Fitting a minibinder to a carboxymuconolactone decarboxylase-like protein

How do you cover a greasy surface that has charges scattered around it? That was the problem posed by our target, a carboxymuconolactone decarboxylase-like domain-containing protein from Pseudomonadota. Its site mixed aromatic and aliphatic side chains with basic and acidic ones, spread over helices and loops. All structures and binding outcomes here were computed, and none was measured.

The target sequence: MLELNLRTIDTADEIAAPILKSFKEQYGMVPNFFAALGIDGGALSGYLDFVNSIEAHGQLNERQRELISLAVANYNGCHYCVSGHTFSAKRAGLSLDECEQAQLGQSTDPYEQALLNLVEQLLEKKGHLEEQDKQDACDAGMTEQLVIQVAAWTALNTFSNWVNNIVQTKIDFPKVPLAQR

The starting 94-residue minibinder: MRTVEEIAEYIVEKYGFPKKDLKRLALVLKAMAYLHRKGKTFQEIFDIFQDAAEEARENYPEYYRDVLLAQIDVASLLPYIPPKELEEILEEVQ

In silico complex, binder last:
């Protein structure tokens, strides 16, 4: 049986250990997600590089990334992820109502709603967008660069959702249930 | 000697918390200080708020969102404030 135990600085491989140590030094603790992903240092390192690149060269702002992360987490049924993203979204200024709406793929802002619709189509269609999907994004004012970044962020969140679902990562954030449609 | 409201404002400004209901943060600090003086560790304080939120979700749904917000305040303080400074802050409250 694969046990998939969370890594500590002492049990992680040569790539992950210094990364987990840096989280402990910076934040006083290692969030369980990074300990779970740190089962493989290559995956942890690659994930962080990709996330950092999207954030540094972003076509999405912090609020938009949080909305997408909540929607993807709910879509993939990740209990850990909806809790962690609600925590980070609240710190970023979103209300609890906005977080629950985002989990359901909804926002009262028309542009945010278009972003969440694109995310749902990417997930439902496994990236095989129909011409109407592309037209809807265009009509909302999305650029080609933004559409690619939405796909990247959706994929990054799907990856982290899968890791937490595989590991059954113990929730170390305030627990938030999956919103029901 | 700072009031709990002044301590809450200090925390928001120094540690970059988003502008929030400072009244709730002040109440959370009072609750944490009480539990700290009862000998609870920071992890035990987090667990107590988690248990309260779960109880509210199951049995007192009209209070659940408020308790969850309080727990998020607790969870926000723990990783962003150095443990020694947080202990000193809680000793200062009341």
């Amino acid at each position: 049986m694969l046990e998939l135990n969370l890594r500590t600085i002492d049990t992680a491989d040569e790539i992950a250990a210094p990364i987990l140590k840096s989280f402990k030094e910076q934040y006083g603790m290692v969030p369980n997600f990074f300990a779970a992903l740190g089962i493989d240092g290559g995956a942890l390192s690659g994930y962080l590089d990709f996330v950092n690149s999207i954030e540094a060269h972003g076509q999405l702002n912090e609020r938009q990334r949080e909305l997408i992360s909540l929607a993807v987490a709910n879509y993939n049924g990740c209990h850990y992820c909806v809790s962690g993203h609600t925590f980070s979204a609240k710190r970023a200024g979103l209300s609890l109502d906005e977080c629950e709406q985002a989990q359901l793929g909804q926002s009262t802002d028309p542009y945010e709603q278009a972003l969440l619709n694109l995310v749902e189509q990417l997930l439902e269609k496994k990236g095989h967008l129909e011409e109407q999907d592309k037209q809807d994004a265009c009509d909302a004012g999305m650029t080609e660069q933004l559409v690619i970044q939405v796909a990247a962020w959706t994929a990054l969140n799907t990856f982290s959702n899968w890791v937490n679902n595989i590991v059954q990562t113990k929730i170390d954030f305030p627990k938030v249930p999956l919103a029901q449609r | 000697m700072r009031t709990v409201e002044e301590i809450a404002e200090y925390i928001v400004e120094k540690y970059g918390f988003p502008k929030k209901d400072l009244k709730r943060l002040a109440l959370v600090l009072k609750a944490m200080a009480y539990l700290h003086r009862k000998g609870k560790t920071f992890q035990e304080i987090f667990d107590i708020f988690q248990d309260a939120a779960e109880e509210a979700r199951e049995n007192y749904p009209e209070y659940y969102r408020d308790v969850l917000l309080a727990q998020i305040d607790v969870a926000s303080l723990l990783p962003y404030i150095p443990p020694k400074e947080l202990e000193e802050i809680l000793e200062e409250v009341q």

The binder met the site mainly with its third and fourth helices. Each mutant was built on the best design so far, the baseline, and compared with it. Changed residues are always the binder's, and the partners they touch are the target's.

1. We began with Leu68 to Ile and Ile72 to Leu, both in helix 4. Leu68 had rested against Leu96 and Val176, and Ile72 against Phe87, Lys90 and Pro174. The mutant was predicted to lose affinity and was dropped. Leu72 kept the same partners, but Ile68 only grazed the target, suggesting that branching near the backbone suited position 68 poorly.

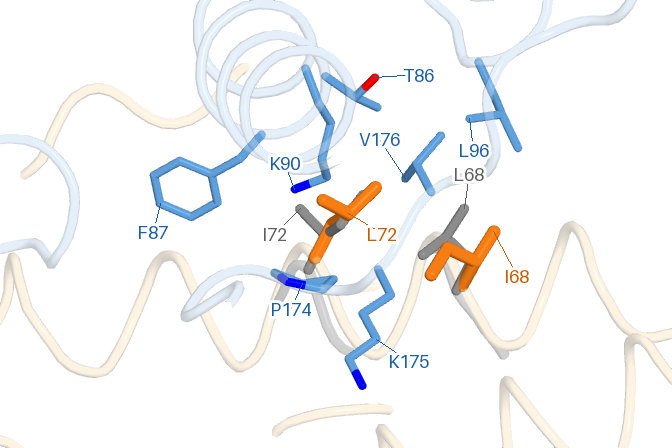
Leu68 to Ile and Ile72 to Leu near target Phe87, Leu96 and Pro174, with old side chains gray, new ones orange and target residues blue. The close-ups each come from a single predicted structure, whose polar contacts are dashed; a bond that most other predictions lack is treated as absent in the text.

2. Next came Gln50 to Asn and Ala75 to Val. Gln50, in helix 3, had hydrogen-bonded to the Lys175 backbone, while Ala75, in helix 4, touched Phe87 and Pro174. The computed call was that binding was down, and the baseline stood. Val75 kept both partners, whereas the shorter Asn50 made no lasting contact. Either change could have been responsible.

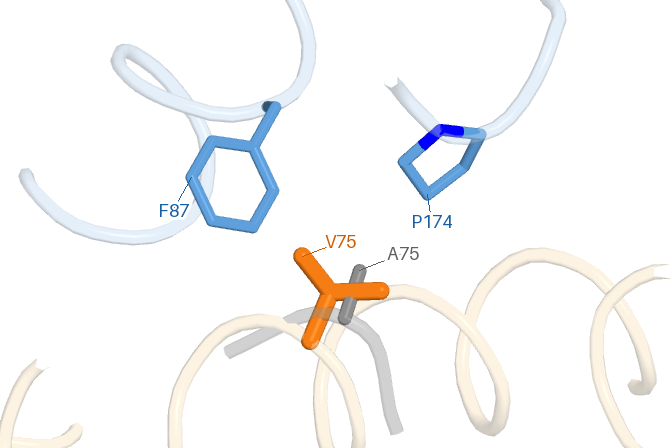
Ala75 to Val beside target Phe87 and Pro174.

3. Leu68 to Val and Ile72 to Ser altered the pair covering Leu96, Val176, Phe87, Lys90 and Pro174. Placed in the baseline, they shifted predicted binding very unfavorably and were discarded. No reliable bound arrangement emerged. Shrinking both side chains, and making one polar, probably removed too much hydrophobic cover.

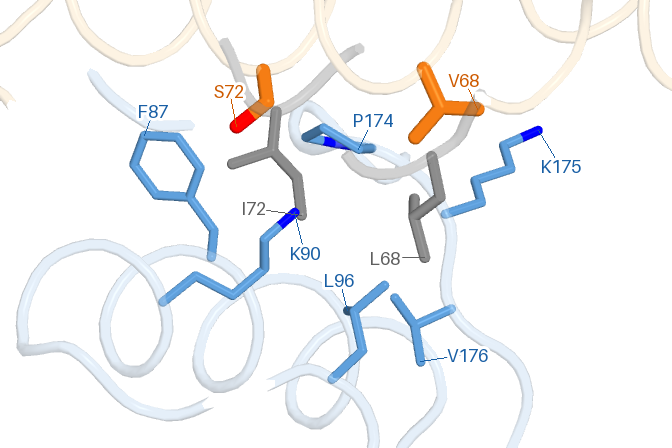
Leu68 to Val and Ile72 to Ser near target Phe87, Leu96 and Val176.

4. Gly16 to Arg changed a loop residue that brushed Arg91, and Ala75 to Gln changed the neighbor of Phe87 and Pro174. The model expected binding to hold, so neither was kept. Arg16 stayed marginal, and Gln75 added a hydrogen bond to the Asp172 backbone. The binder's Gln50 let go of Lys175, however, so gains and losses may have cancelled.

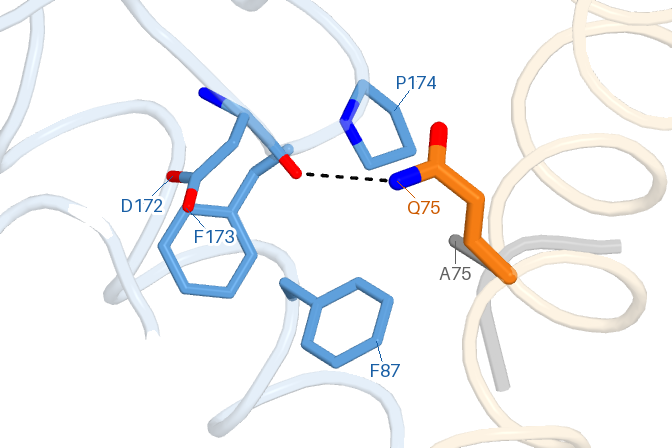
Ala75 to Gln with target Phe87, Asp172 and Pro174.

5. Then came Lys20 to Met, at a loop position with no regular partner, and Gln71 to Arg, where helix 4 lay against Pro174. Predicted affinity decreased sharply, and the pair was dropped. The model could not place the binder with confidence. A long cation near the target's Lys175 may have been unwelcome, though the changes were not separated.

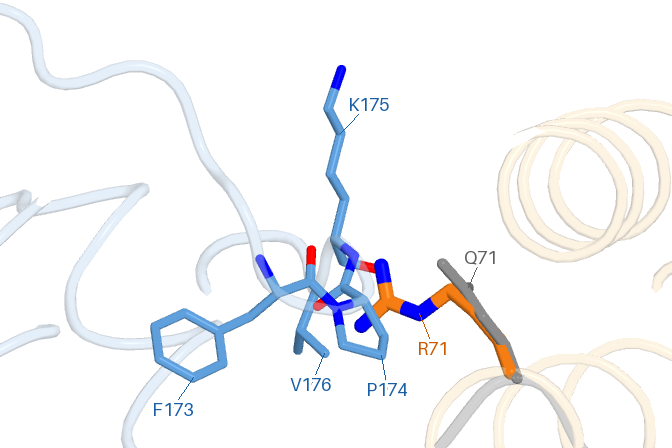
Gln71 to Arg, laid onto the earlier design's pose, near target Pro174 and Lys175.

6. Glu54 to Asp shortened the helix 3 acid that paired with Lys175, and Leu68 to Glu replaced the side chain on Leu96 and Val176. Modelled association seemed to deteriorate severely, leaving the baseline in place. There was no dependable complex to inspect, but burying a carboxylate against hydrocarbon is usually costly.

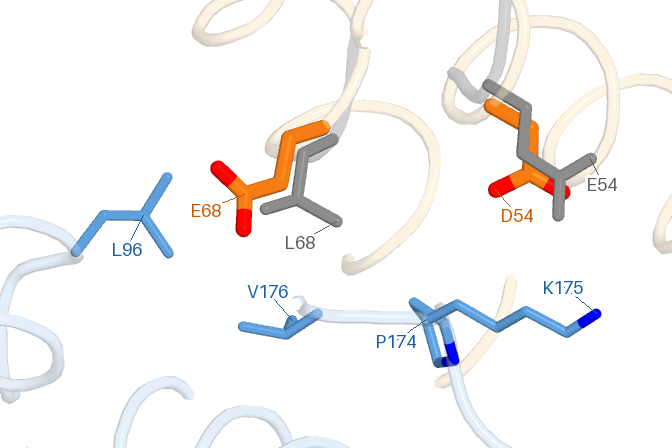
Glu54 to Asp and Leu68 to Glu, laid onto the earlier design's pose, near target Leu96, Lys175 and Val176.

7. Lys20 to Tyr revisited the unengaged loop position. It came with Arg65 to Lys in helix 4, where the arginine had touched Leu96 and formed salt bridges with Asp97 and Glu100. This mutant was predicted to gain affinity and became the baseline. Lys65 kept those partners, Tyr20 found none, and the binder's Lys19 settled against Gly93. The contacts did not clearly explain the gain.

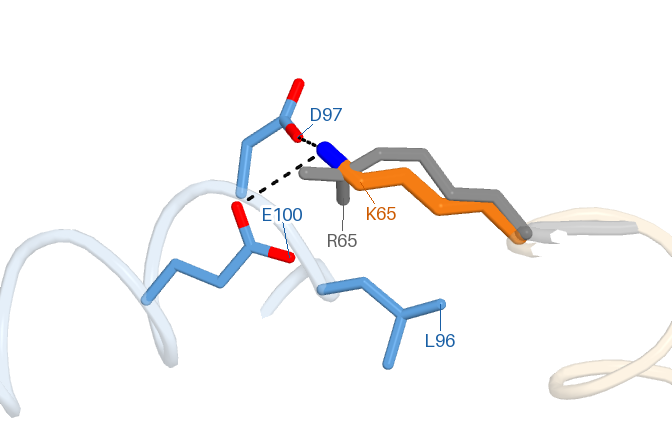
Arg65 to Lys with target Leu96, Asp97 and Glu100.

8. Phe17 to Leu and Phe46 to Met removed a loop ring on Arg91 and a helix 3 ring on Phe173 and Pro174. The prediction was flat, and both phenylalanines stayed. Leu17 scarcely reached Arg91 and Met46 disengaged, while the binder's Pro18 met Arg91. Apparently neither ring was essential.

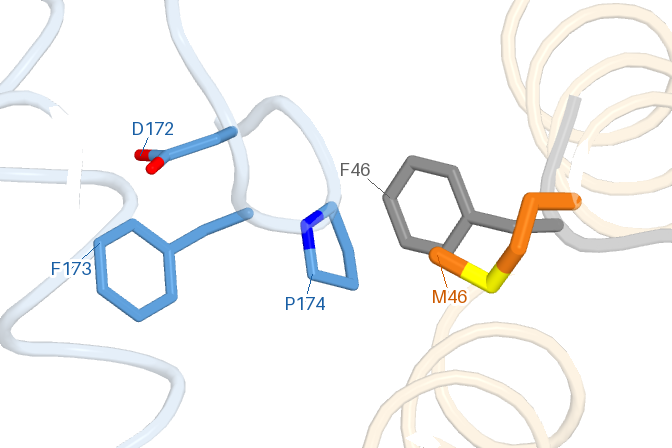
Phe46 to Met near target Phe173 and Pro174.

9. Leu68 to Arg and Gln71 to Met replaced the residues lying on Leu96 and Val176, and on Pro174. Together they moved computed binding far in the unfavorable direction and were set aside. No trustworthy placement was found. A charge at position 68 was again a plausible cause, but Met71 could have contributed.

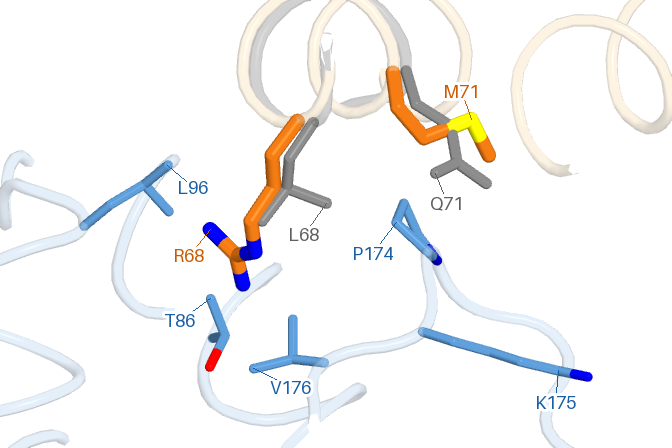
Leu68 to Arg and Gln71 to Met, laid onto the earlier design's pose, near target Leu96, Pro174 and Val176.

10. Ile72 to Phe was made alone, at the position touching Phe87, Lys90 and Pro174. The model expected binding to fall, so Ile72 remained. The ring additionally reached Thr86, Leu96 and Val176, but the binder's Lys65, Leu68 and Ser76 lost packing against Leu96, Val176 and Phe87, respectively. It may have taken over its neighbors' space more than adding coverage.

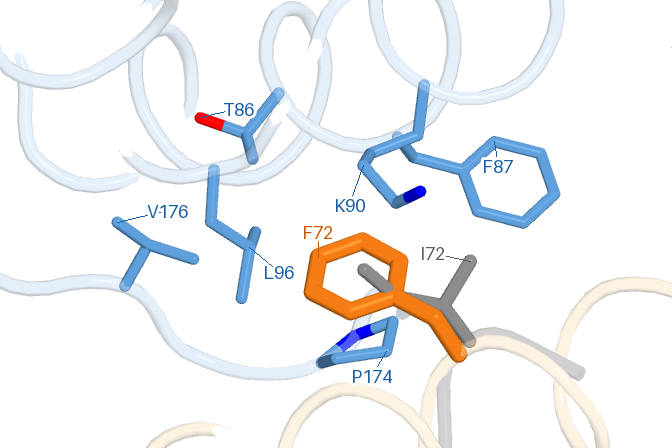
Ile72 to Phe among target Thr86, Phe87, Lys90, Leu96, Pro174 and Val176.

11. Ile72 to Phe was then combined with Pro79 to Phe, farther along helix 4, where the proline had only skimmed Tyr27. Predicted affinity increased, and both changes entered the baseline. Phe72 touched the same partners as in the previous mutant, while Phe79 spread over Tyr27, Met29, Pro31 and Phe87. Only position 79 distinguished the two mutants, so it earned the credit, probably by covering a hydrophobic patch that proline could not reach.

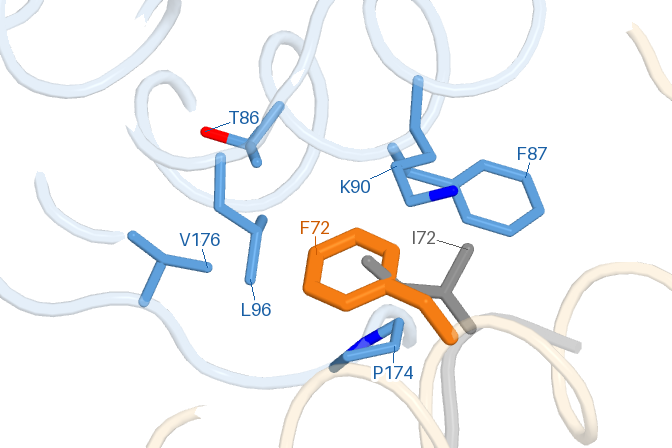
Ile72 to Phe with target Phe87, Leu96 and Pro174.

12. Leu69 to Asp put an acid in helix 4 where leucine had been touching Leu96. Modelled association seemed to improve, and Asp69 was carried forward. It retained Leu96 and formed a salt bridge with Lys90. Having a positive partner within reach probably made a charge worthwhile here.

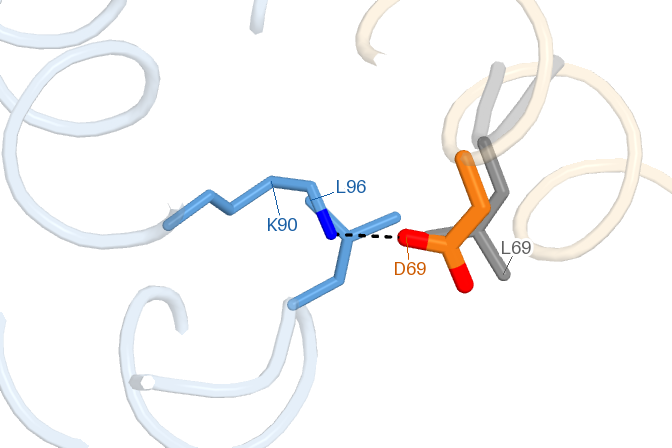
Leu69 to Asp with target Lys90 and Leu96.

13. Leu78 to Met altered a helix 4 residue with no persistent target contact. The mutant was predicted to keep the baseline's affinity and was not adopted. Methionine stayed clear of the target too, which likely explained the indifference.

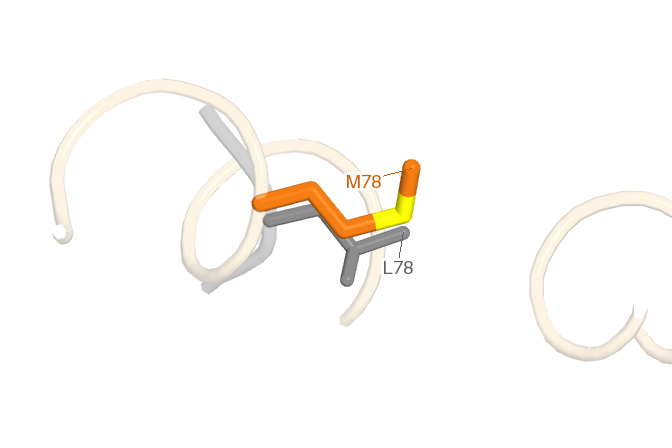
Leu78 to Met, with no target residue close enough to draw.

14. Glu54 to Arg reversed a charge that by now only brushed Lys175, and Gln71 to Pro replaced a partner of Pro174. The computed call was that binding was far down, and the baseline stood. Pro71 still touched Pro174, but Arg54 found no partner. The binder's Gln50, Lys65 and Leu68 lost contacts with Lys175, Glu100 and Leu96, respectively. Proline may have distorted helix 4, and arginine may have repelled Lys175.

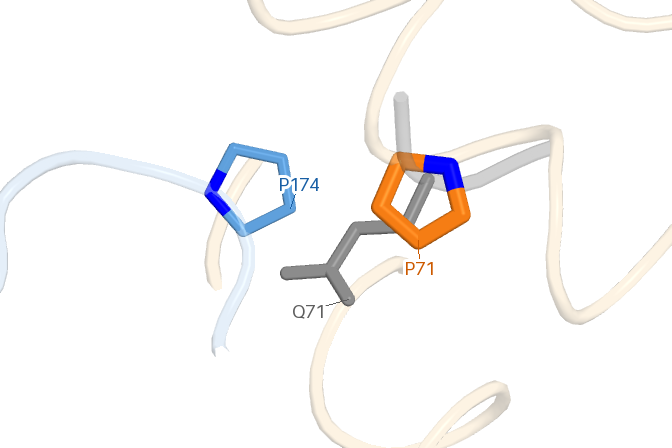
Gln71 to Pro beside target Pro174.

15. Ala8 to Val enlarged a helix 1 residue that had no regular target partner. It left predicted binding about where it was and was not retained. Valine also made no lasting contact, so the extra bulk apparently offered the interface nothing.

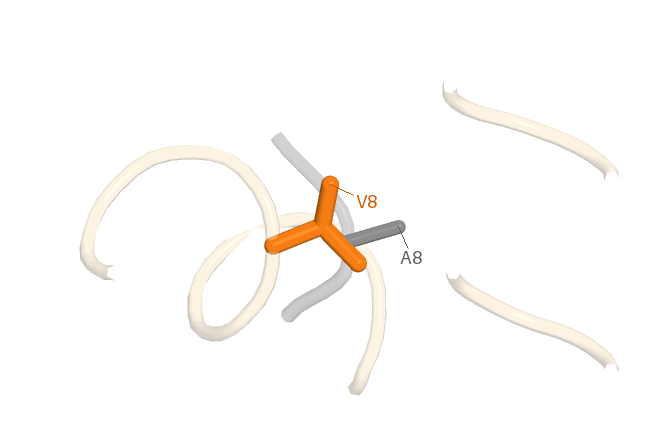
Ala8 to Val, with no target residue near enough to show.

16. Asp69 to Leu replaced the acid paired with Lys90, and Phe72 to His replaced the ring spanning Thr86, Phe87, Lys90, Leu96, Pro174 and Val176. The model expected binding to fall, and both changes were dropped. Leu69 touched only Leu96, and His72 kept just Phe87, Lys90 and Pro174. Losing the salt bridge fitted the result of mutant 12, so histidine's share remained uncertain.

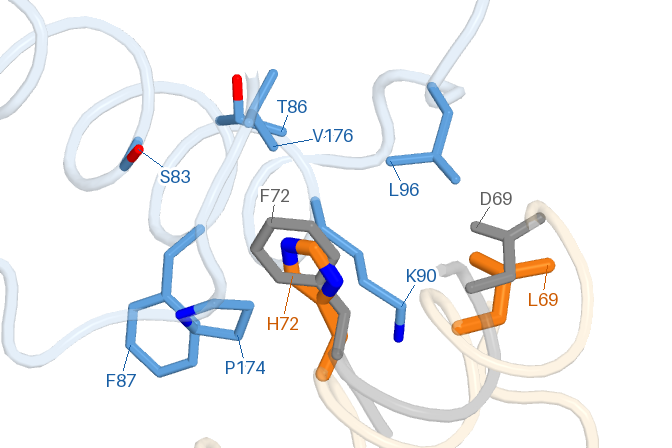
Asp69 to Leu and Phe72 to His near target Phe87, Lys90 and Leu96.

17. Arg57 to Gln changed the helix 3 residue on Pro177, and Leu68 to Ile changed the one on Leu96. Predicted affinity decreased, and the baseline was kept. Both replacements merely grazed the target. Looser packing was the likely reason, echoing the first mutant at position 68.

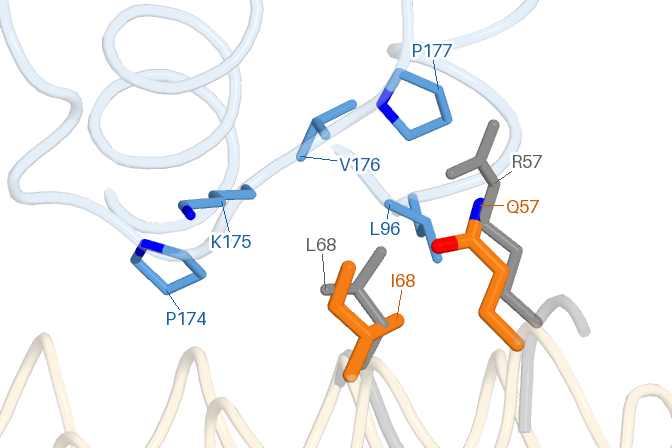
Arg57 to Gln and Leu68 to Ile near target Leu96, Val176 and Pro177.

The best design was therefore mutant 12, carrying Lys20 to Tyr, Arg65 to Lys, Leu69 to Asp, Ile72 to Phe and Pro79 to Phe. It was predicted to bind far better than the start, with a confidently modelled interface.

Its sequence: MRTVEEIAEYIVEKYGFPKYDLKRLALVLKAMAYLHRKGKTFQEIFDIFQDAAEEARENYPEYYKDVLDAQFDVASLLFYIPPKELEEILEEVQ

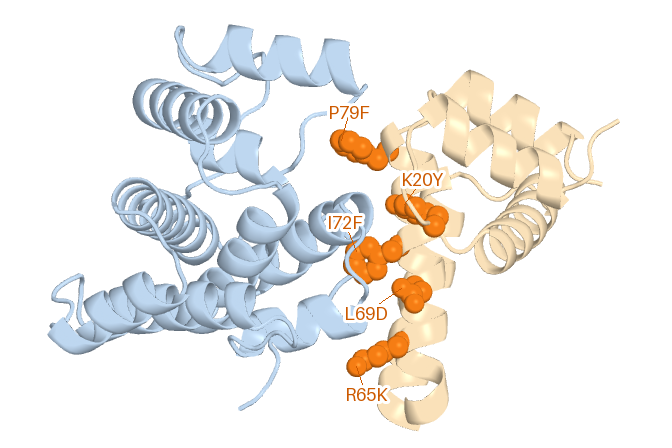
The whole final complex, with the target pale blue, the binder pale orange and side chains that differ from the start as orange spheres.

So what did this target want? The predictions favored an interface carried by the binder's helix 4, with an aromatic ring at 79 over Tyr27, Met29 and Phe87, an acid at 69 facing Lys90, and a cation at 65 facing Asp97 and Glu100. Position 72 appeared to need a hydrophobic side chain, though phenylalanine was a loss on its own and was kept only alongside Phe79. From helix 3, Gln50 and Arg57 supported the fit along Lys175 and Pro177.

The predictions also favored keeping Leu68 on Leu96 and Gln71 on Pro174. Every mutant replacing either fared worse, although each carried a second change. On that evidence, the things to avoid were charged or beta-branched side chains at 68, shrinking 68 and 72 together, and proline in the middle of helix 4. Conservative swaps away from the contact surface made little predicted difference.